The target is mitomycin resistance protein, from the Terrabacteria group.

Target sequence: MHDDNLRQLTTIPNVGPAIARRLLRLGITSPAGLRDQDPEDLFVRCSLLAGHPEDPCLLDTLRAAVDVANGEPPRPWWHYSRERKLSRI

Starting nanobody, numbered sequentially along the chain: EVQLQESGGGLVQAGGSLRLSCAASGSLSGVIYRGWYRQAPGKQREVVAVIKDNGKQFYVDSVKGRFTISRDNAKNTVYLQMNSLKPEDTAVYYCNVLRLPDGPSEEWGKGTLVTVSS

Predicted starting complex, target first:
């Protein structure tokens, strides 16, 4: 069960085993579970589980994963990093 | 910048209740979440609960079902209702604003002490 969920989740571009485990702890067991999720909420929930703020790169990866789950073509993770830095200005 | 004032702490017996308040003044620009944190003696500060500007709430597992975060937008105030208190909830409680992805503001207040006796 967990191994099959990890295998499915790691098919998502930019999602490796470490991020897949975070998604499992949030109750997201498949790529379909990311549809229409708010990546900022996912990031906050990961930080609550960790007991501290997660790395900003995790937010970039979550945004990319949610976009793909919603049917957008995959984009490199650095695209999301750039957008995040621009929105601060 | 934002100024935060915590209040409502005290000494309570296990099983009891307290309500913490966090009044905010100054700029809340860019703040999407507001949150409560706590630090027990000799431990690192941990996040307890956060509330989003749309009212969505998130909790650390150890307080789910016992603590409720809420807000009063008219007073710029966030609350933490703490029920069924346990000795392990003893800590100094802080509130802060959260700007993603940077995390809480670097300016922490003095906090409010909650002591739960057995």
């Amino acid at each position: 069960m967990h191994d099959d969920n990890l295998r499915q989740l790691t098919t998502i571009p930019n999602v490796g085993p470490a991020i897949a485990r975070r998604l499992l702890r949030l109750g997201i067991t498949s790529p379909a579970g990311l549809r229409d999720q708010d990546p900022e909420d996912l990031f906050v929930r990961c930080s609550l589980l960790a007991g501290h703020p997660e790395d900003p790169c995790l937010l970039d990866t979550l945004r990319a994963a949610v976009d793909v789950a919603n049917g957008e073509p995959p984009r490199p993770w650095w695209h999301y990093s750039r957008e995040r830095k621009l929105s601060r200005i | 910048e934002v100024q935060l004032q915590e209040s409502g702490g005290g000494l309570v017996q296990a099983g009891g209740s307290l309500r913490l308040s966090c009044a905010a003044s100054g700029s809340l620009s860019g703040v999407i979440y507001r949150g409560w944190y706590r630090q027990a003696p000799g431990k690192q500060r941990e996040v307890v609960a956060v509330i989003k500007d749309n009212g969505k709430q998130f909790y650390v597992d150890s307080v789910k079902g016992r603590f409720t975060i809420s807000r009063d937008n008219a007073k710029n105030t966030v609350y933490l209702q703490m029920n069924s208190l346990k000795p392990e909830d003893t800590a100094v409680y802080y509130c802060n604003v959260l700007r993603l992805p940077d995390g809480p503001s670097e300016e922490w207040g003095k906090g409010t002490l909650v002591t739960v006796s057995s």

Nothing here was measured: every structure and every effect on binding is a computed prediction.

## Design 1: L98→N

Q: In the reference (the best design so far, here the starting one), CDR3 residue L98 just grazes target V44. What is the predicted binding consequence of L98→N?

A: Decline. The variant has no reliable binding pose, so its contacts are unknown. A short, polar asparagine may be a poor match for this greasy part of the target.

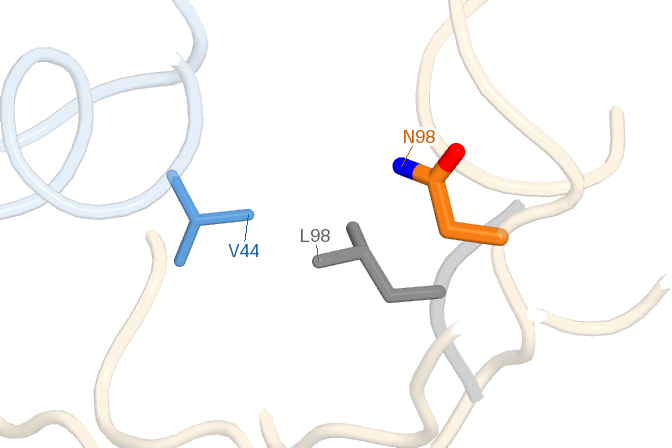
Binder L98→N near target V44, with the old side chain gray, the new one orange and target residues blue. Here and below, any dashes link polar atoms that lie close in one sampled model; the text follows the consensus of the predictions, so the two can differ.

## Design 2: L98→Y

Q: L98→Y replaces the same leucine, lightly touching target V44, with an aromatic residue. Which is predicted to bind more tightly, variant or reference?

A: The variant, by a large margin, and it becomes the reference. Y98 lies against target F43, P53 and E54 and hydrogen-bonds to the E54 backbone. The ring probably fills space that leucine could not reach. Elsewhere, binder I32 meets target F43, binder V47 forms a backbone hydrogen bond with target G51, and binder K52 pairs with target E40, while binder Y33 loses its hydrogen bonds to target D41.

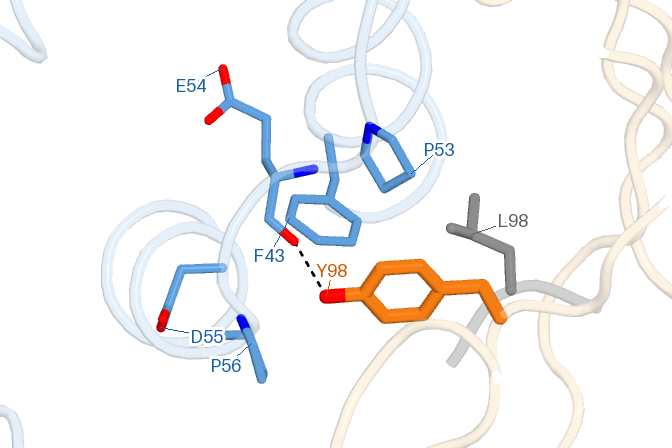
L98→Y by target F43, P53 and E54, with the old binder laid onto the new pose.

## Design 3: K52→D

Q: Binder K52, in CDR2, forms salt bridges with target D38, E40 and D41. If the K52→D variant were made, would it be expected to lose grip?

A: Yes, its predicted grip loosens sharply, and no dependable pose emerges. Aspartate puts a negative charge beside an acidic cluster, probably turning attraction into repulsion.

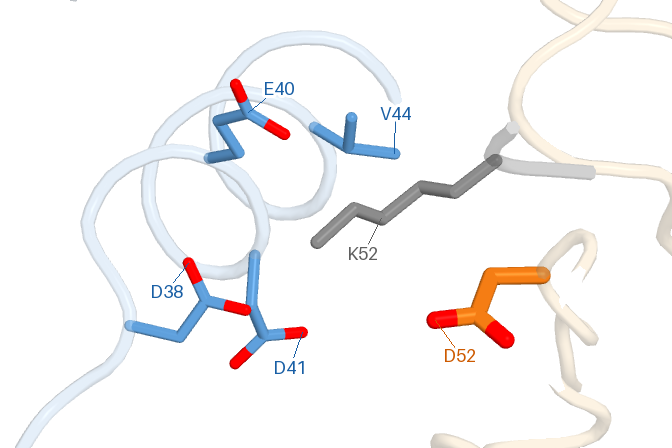
K52→D by target D38, E40, D41 and V44.

## Design 4: I32→F, Y33→W, L100→I

Q: In CDR1, I32 touches target F43 and Y33 touches target V44; in CDR3, L100 contacts target L59 and R84. What verdict describes the predicted effect of I32→F, Y33→W and L100→I together?

A: Improvement, so all three carry into the new reference. F32 spans target E40, F43 and V44, W33 covers target V44, S47 and P53, and I100 rests on target P56 and R84. The larger rings plausibly cover the hydrophobic surface more fully, though no single mutation can take the credit. The gain comes even though binder K52 loses its salt bridge to target D38 and binder D53 approaches the like-charged target E40.

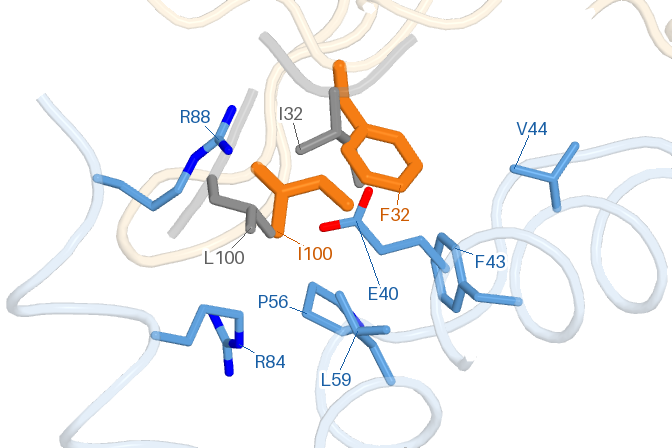
L100→I and I32→F among target E40, F43, V44, P56, L59 and R84.

## Design 5: G30→P, F32→M, E106→P

Q: Binder G30 has no lasting target contact, F32 lies on target E40, F43 and V44, and binder E106 touches target P53. With G30→P, F32→M and E106→P, does the variant or the reference bind more tightly in the model?

A: The reference, by far. P30 merely brushes target R88 and I89, M32 keeps target E40 and F43 but trades V44 for L59, and P106 makes no steady contact. Losing the ring may weaken packing, and the prolines may distort their loops, but these effects cannot be separated.

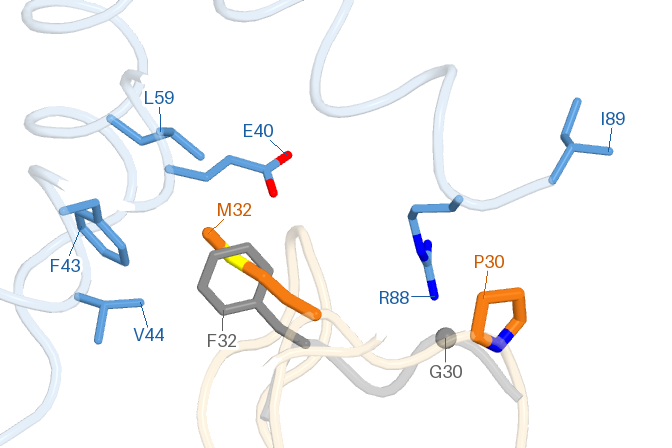
F32→M and G30→P near target E40, F43, V44, L59, R88 and I89.

## Design 6: Y59→L

Q: Binder Y59, in CDR2, only skims target L48. Would Y59→L be expected to loosen the grip?

A: No, the predicted grip stays about the same, and the reference is kept. Leucine touches target L48 just as faintly, suggesting a position at the edge of the interface.

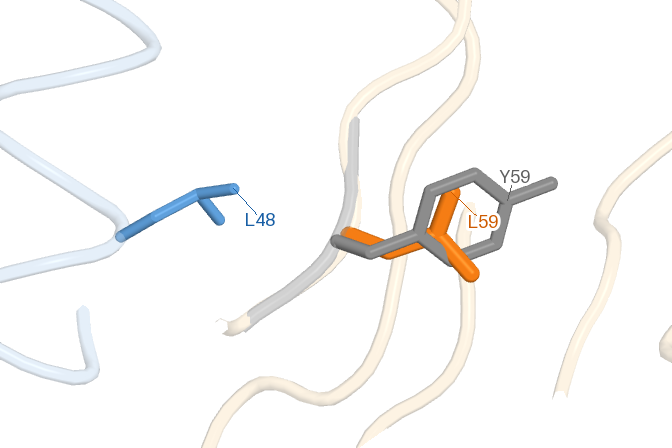
Binder Y59→L beside target L48.

## Design 7: G30→F, F58→Q, P104→T

Q: Binder G30 makes no steady contact, F58 in CDR2 presses against target D41, V44 and R45, and P104 in CDR3 rests on target P56. What do G30→F, F58→Q and P104→T do to predicted binding?

A: Decline, and a large one. The model cannot place this variant with any certainty. Removing the F58 ring from the target helix is a plausible cause, but either of the other mutations could contribute.

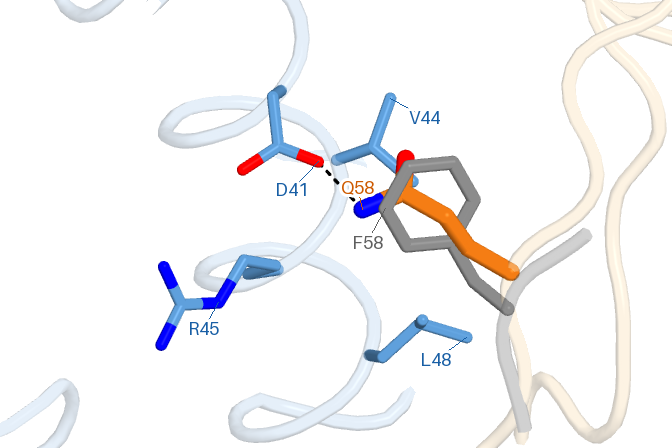
F58→Q by target D41, V44, R45 and L48.

## Design 8: F32→N, V50→L, Y59→K

Q: Binder F32 covers target E40, F43 and V44, while binder V50 contacts target L48 and binder Y59 grazes it. Comparing the F32→N, V50→L, Y59→K variant with the reference, which is the tighter predicted binder?

A: The reference, by a wide margin. The variant finds no convincing pose. Asparagine probably cannot replace an aromatic ring on target F43 and V44, and a bulkier residue at binder position 50 might crowd the interface, but neither is tested alone.

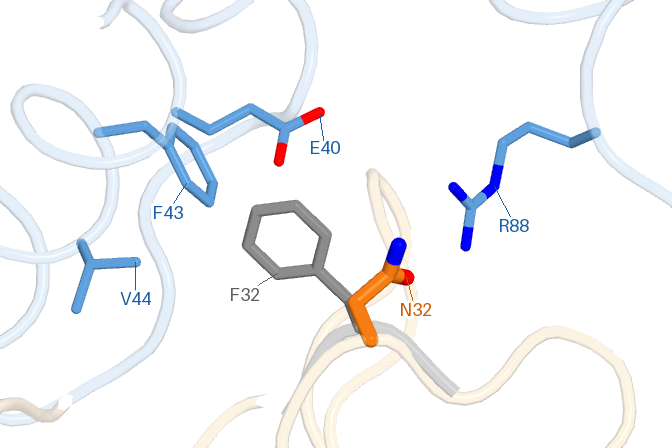
F32→N by target E40, F43 and V44, with the variant laid onto the earlier design's pose.

## Design 9: P104→V

Q: Binder P104 sits against target P56. Would a P104→V variant lose its hold, according to the model?

A: No, its predicted hold is essentially unchanged, and the reference stays. V104 only brushes target P56, while binder I100 picks up target L59. The proline seems dispensable, at least when another small hydrophobic residue replaces it.

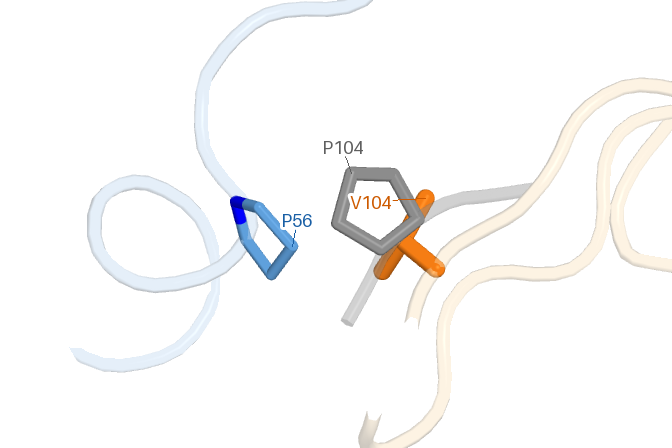
P104→V beside target P56.

## Design 10: F58→K

Q: Binder F58 lies across target D41, V44 and R45. What verdict sums up the computed effect of F58→K on binding?

A: Decline, a steep one, leaving no trustworthy pose. Lysine could in principle pair with target D41, but it lacks a flat hydrophobic face and brings positive charge near target R45. This mutation stands alone, which strengthens the suspicion that losing the ring hurt design 7.

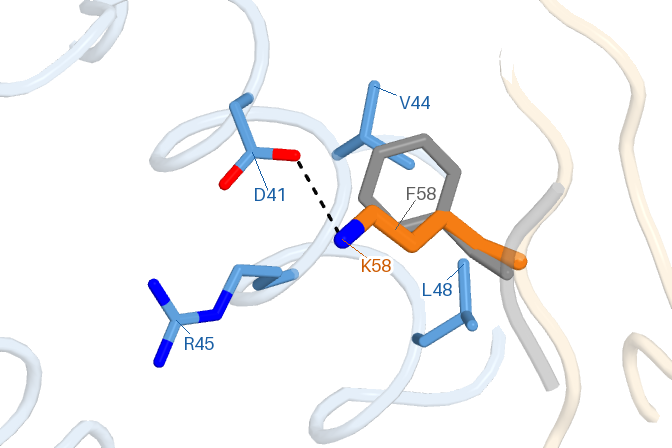
F58→K by target D41, V44, R45 and L48.

## Design 11: G30→A, F32→S, V50→L

Q: Binder G30 has no stable contact, F32 meets target E40, F43 and V44, and binder V50 meets target L48. After G30→A, F32→S and V50→L, which is expected to bind more tightly, variant or reference?

A: The reference, by a long way. The variant's position on the target is unresolved. Serine would probably leave the surface under F32 uncovered. However, this design shares V50→L with design 8 and also alters G30, so position 32 cannot be singled out.

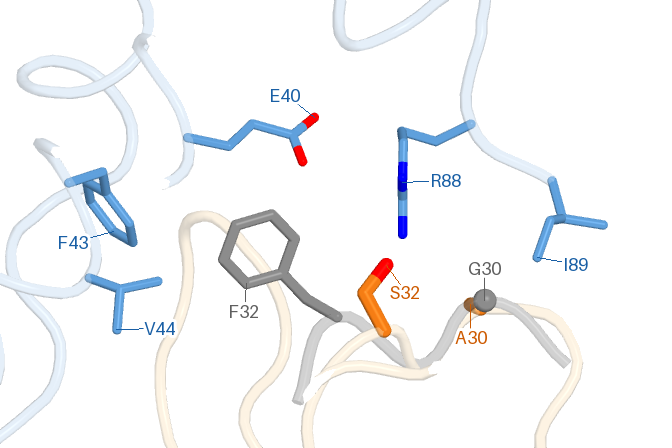
F32→S and G30→A near target E40, F43, V44, R88 and I89, with the variant laid onto the earlier design's pose.

## Design 12: P101→Y

Q: The backbone of binder P101, in CDR3, hydrogen-bonds to target R84. If P101→Y were made, would the predicted grip loosen?

A: No, it is predicted to tighten, and this variant becomes the reference. Y101 hydrogen-bonds to target E40. Neighbouring binder I100 now supplies the backbone hydrogen bond to target R84 and also contacts target L59. Tyrosine probably helps by reaching an acidic partner that proline cannot, and the loop may settle more favorably too.

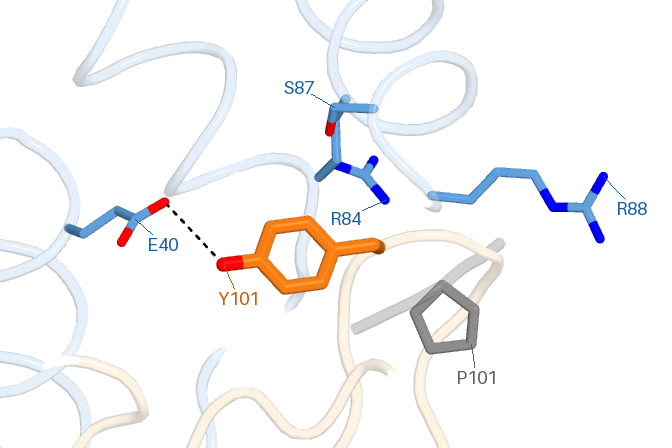
P101→Y among target E40, R84, S87 and R88.

## Design 13: I100→L

Q: Binder I100 nestles against target F43, P56 and L59, with its backbone bonded to target R84. What is the predicted consequence of I100→L?

A: None, so isoleucine stays. L100 contacts target F43, L59 and R84, and binder Y101 gains packing against the last two. Either isomer appears to fill this spot, hinting that the gain in design 4 owes more to its aromatic mutations, although the surrounding sequence has since changed.

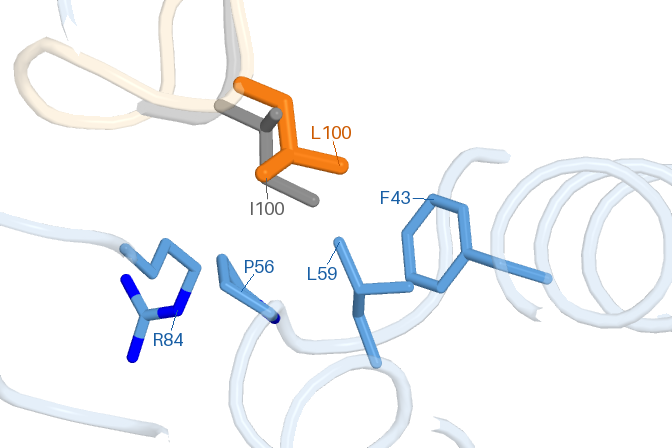
I100→L among target F43, P56, L59 and R84.

## Design 14: Y98→R

Q: Binder Y98 lies against target F43 and P53. Between the Y98→R variant and the reference, which has the stronger predicted binding?

A: The reference. R98 keeps target P53 and hydrogen-bonds to the target E54 backbone, but loses F43. Binder I100 also lets go of target L59, and binder E106 of target P53. The hydrogen bond apparently does not make up for the lost aromatic packing.

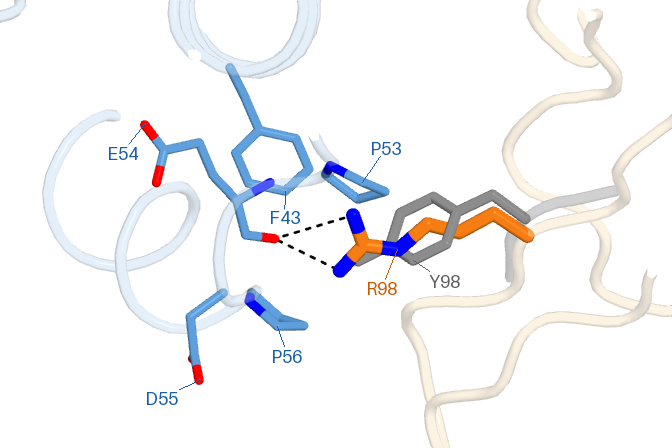
Y98→R by target F43, P53, E54 and P56.

## Design 15: K52→R

Q: Binder K52 now forms a salt bridge with target E40 and touches target V44. Would K52→R be expected to weaken the hold?

A: No, the computed hold is about the same, and lysine is retained. R52 keeps both partners and adds a salt bridge to target D41, without a clear benefit. Taken with K52→D, this suggests that positive charge matters more than which residue supplies it.

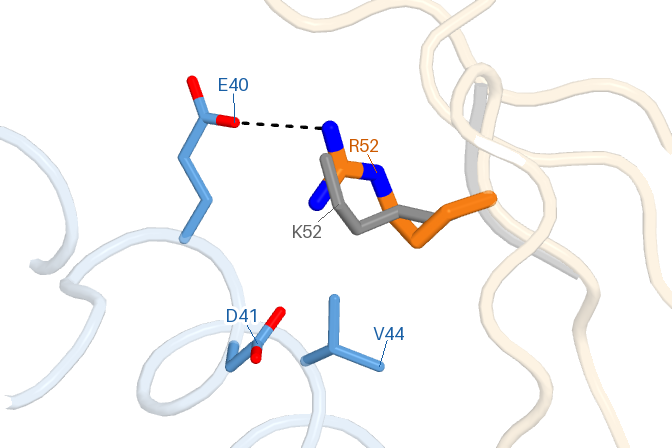
K52→R by target E40, D41 and V44.

## Design 16: Y59→F

Q: Binder Y59 makes only glancing contact with target L48. What change in predicted binding follows Y59→F?

A: None, and the reference stands. F59 grazes target L48 in the same way, so the tyrosine hydroxyl seems to add little.

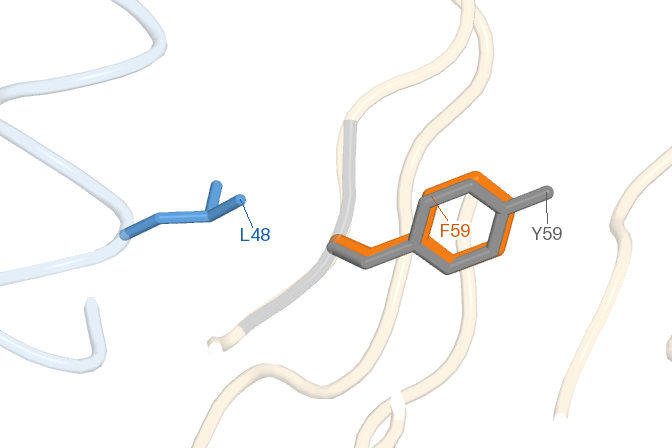
Y59→F beside target L48.

## Design 17: F58→Y

Q: Binder F58 rests on target D41, V44 and R45. Which binds more tightly in the model, the F58→Y variant or the reference?

A: Neither; they look equivalent, and phenylalanine stays. Y58 preserves the packing and hydrogen-bonds to target D41, while binder K56 loses its packing against that residue. The ring, absent from the glutamine and lysine variants, is probably what counts.

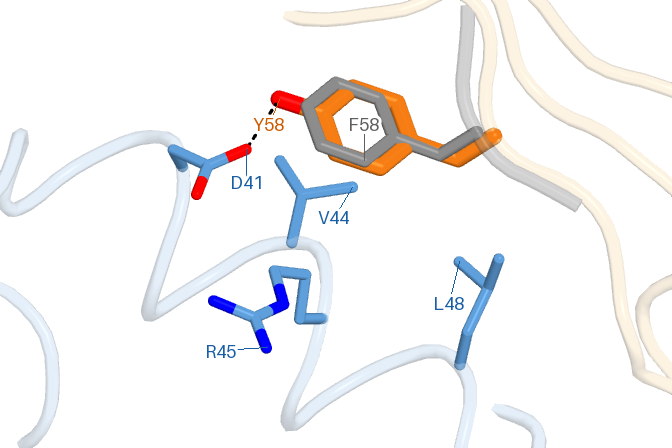
F58→Y by target D41, V44, R45 and L48.

## Design 18: Y59→E

Q: Y59→E puts a negative charge where the binder's tyrosine skims target L48. Would the variant be predicted to lose grip?

A: No, its modelled grip is much the same, so the reference remains. E59 also barely reaches target L48. Aromatic, aliphatic and acidic residues all fare alike here, probably because the side chain is mostly exposed to solvent.

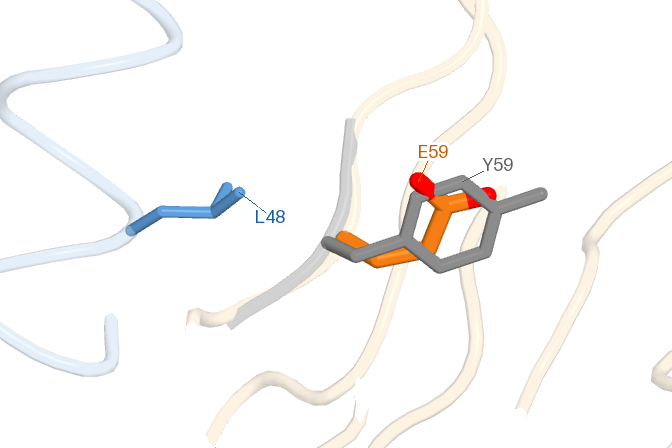
Y59→E beside target L48.

## Design 19: Y98→F

Q: Binder Y98 contacts target F43 and P53. What verdict describes the predicted binding consequence of Y98→F?

A: None, and tyrosine is kept. F98 contacts the same target residues. With leucine, asparagine and arginine all faring worse than tyrosine, the benefit at this position likely comes from the ring rather than the hydroxyl.

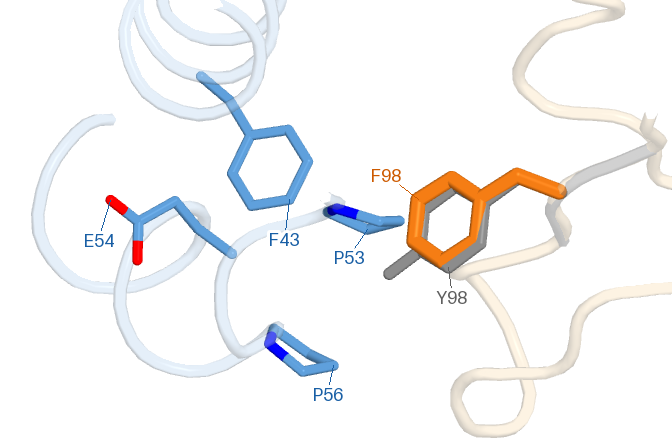
Y98→F by target F43, P53, E54 and P56.

## What the predictions favor

The best design overall is design 12, carrying I32→F, Y33→W, L98→Y, L100→I and P101→Y. It is predicted to bind far better than the starting nanobody, with a confidently modelled interface.

Final sequence: EVQLQESGGGLVQAGGSLRLSCAASGSLSGVFWRGWYRQAPGKQREVVAVIKDNGKQFYVDSVKGRFTISRDNAKNTVYLQMNSLKPEDTAVYYCNVYRIYDGPSEEWGKGTLVTVSS

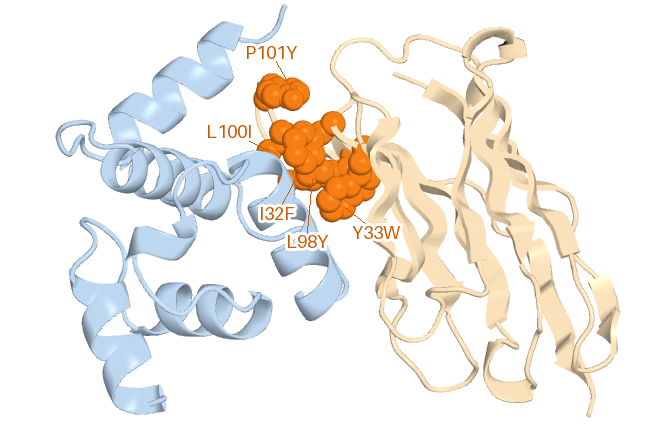
The final complex, with the target pale blue, the binder pale orange and side chains that differ from the start as orange spheres.

The predictions favor aromatic coverage of the target surface around F43, V44 and P53. Binder position 98 needs a ring against target F43 and P53, and position 58 needs one across target D41, V44 and R45; tyrosine or phenylalanine serves at both. Binder F32 and W33 extend this coverage, though their individual contributions are never isolated. Leucine or isoleucine suits binder position 100, beside target F43 and L59.

The target's acidic patch favors lysine or arginine at binder position 52 and tyrosine at 101, both reaching target E40. Binder K56 pairs with target D41 and binder V47 bonds to the target G51 backbone, but neither is varied. Binder position 59 is permissive, and 104 accepts valine.

The predictions argue against an acid at binder position 52, lysine at 58, and asparagine or arginine at 98. Combinations that remove F32 or replace G30 or V50 also fare poorly, although the responsible mutations are uncertain. An added hydrogen bond or salt bridge does not by itself ensure better predicted binding, especially when it costs a well-packed ring.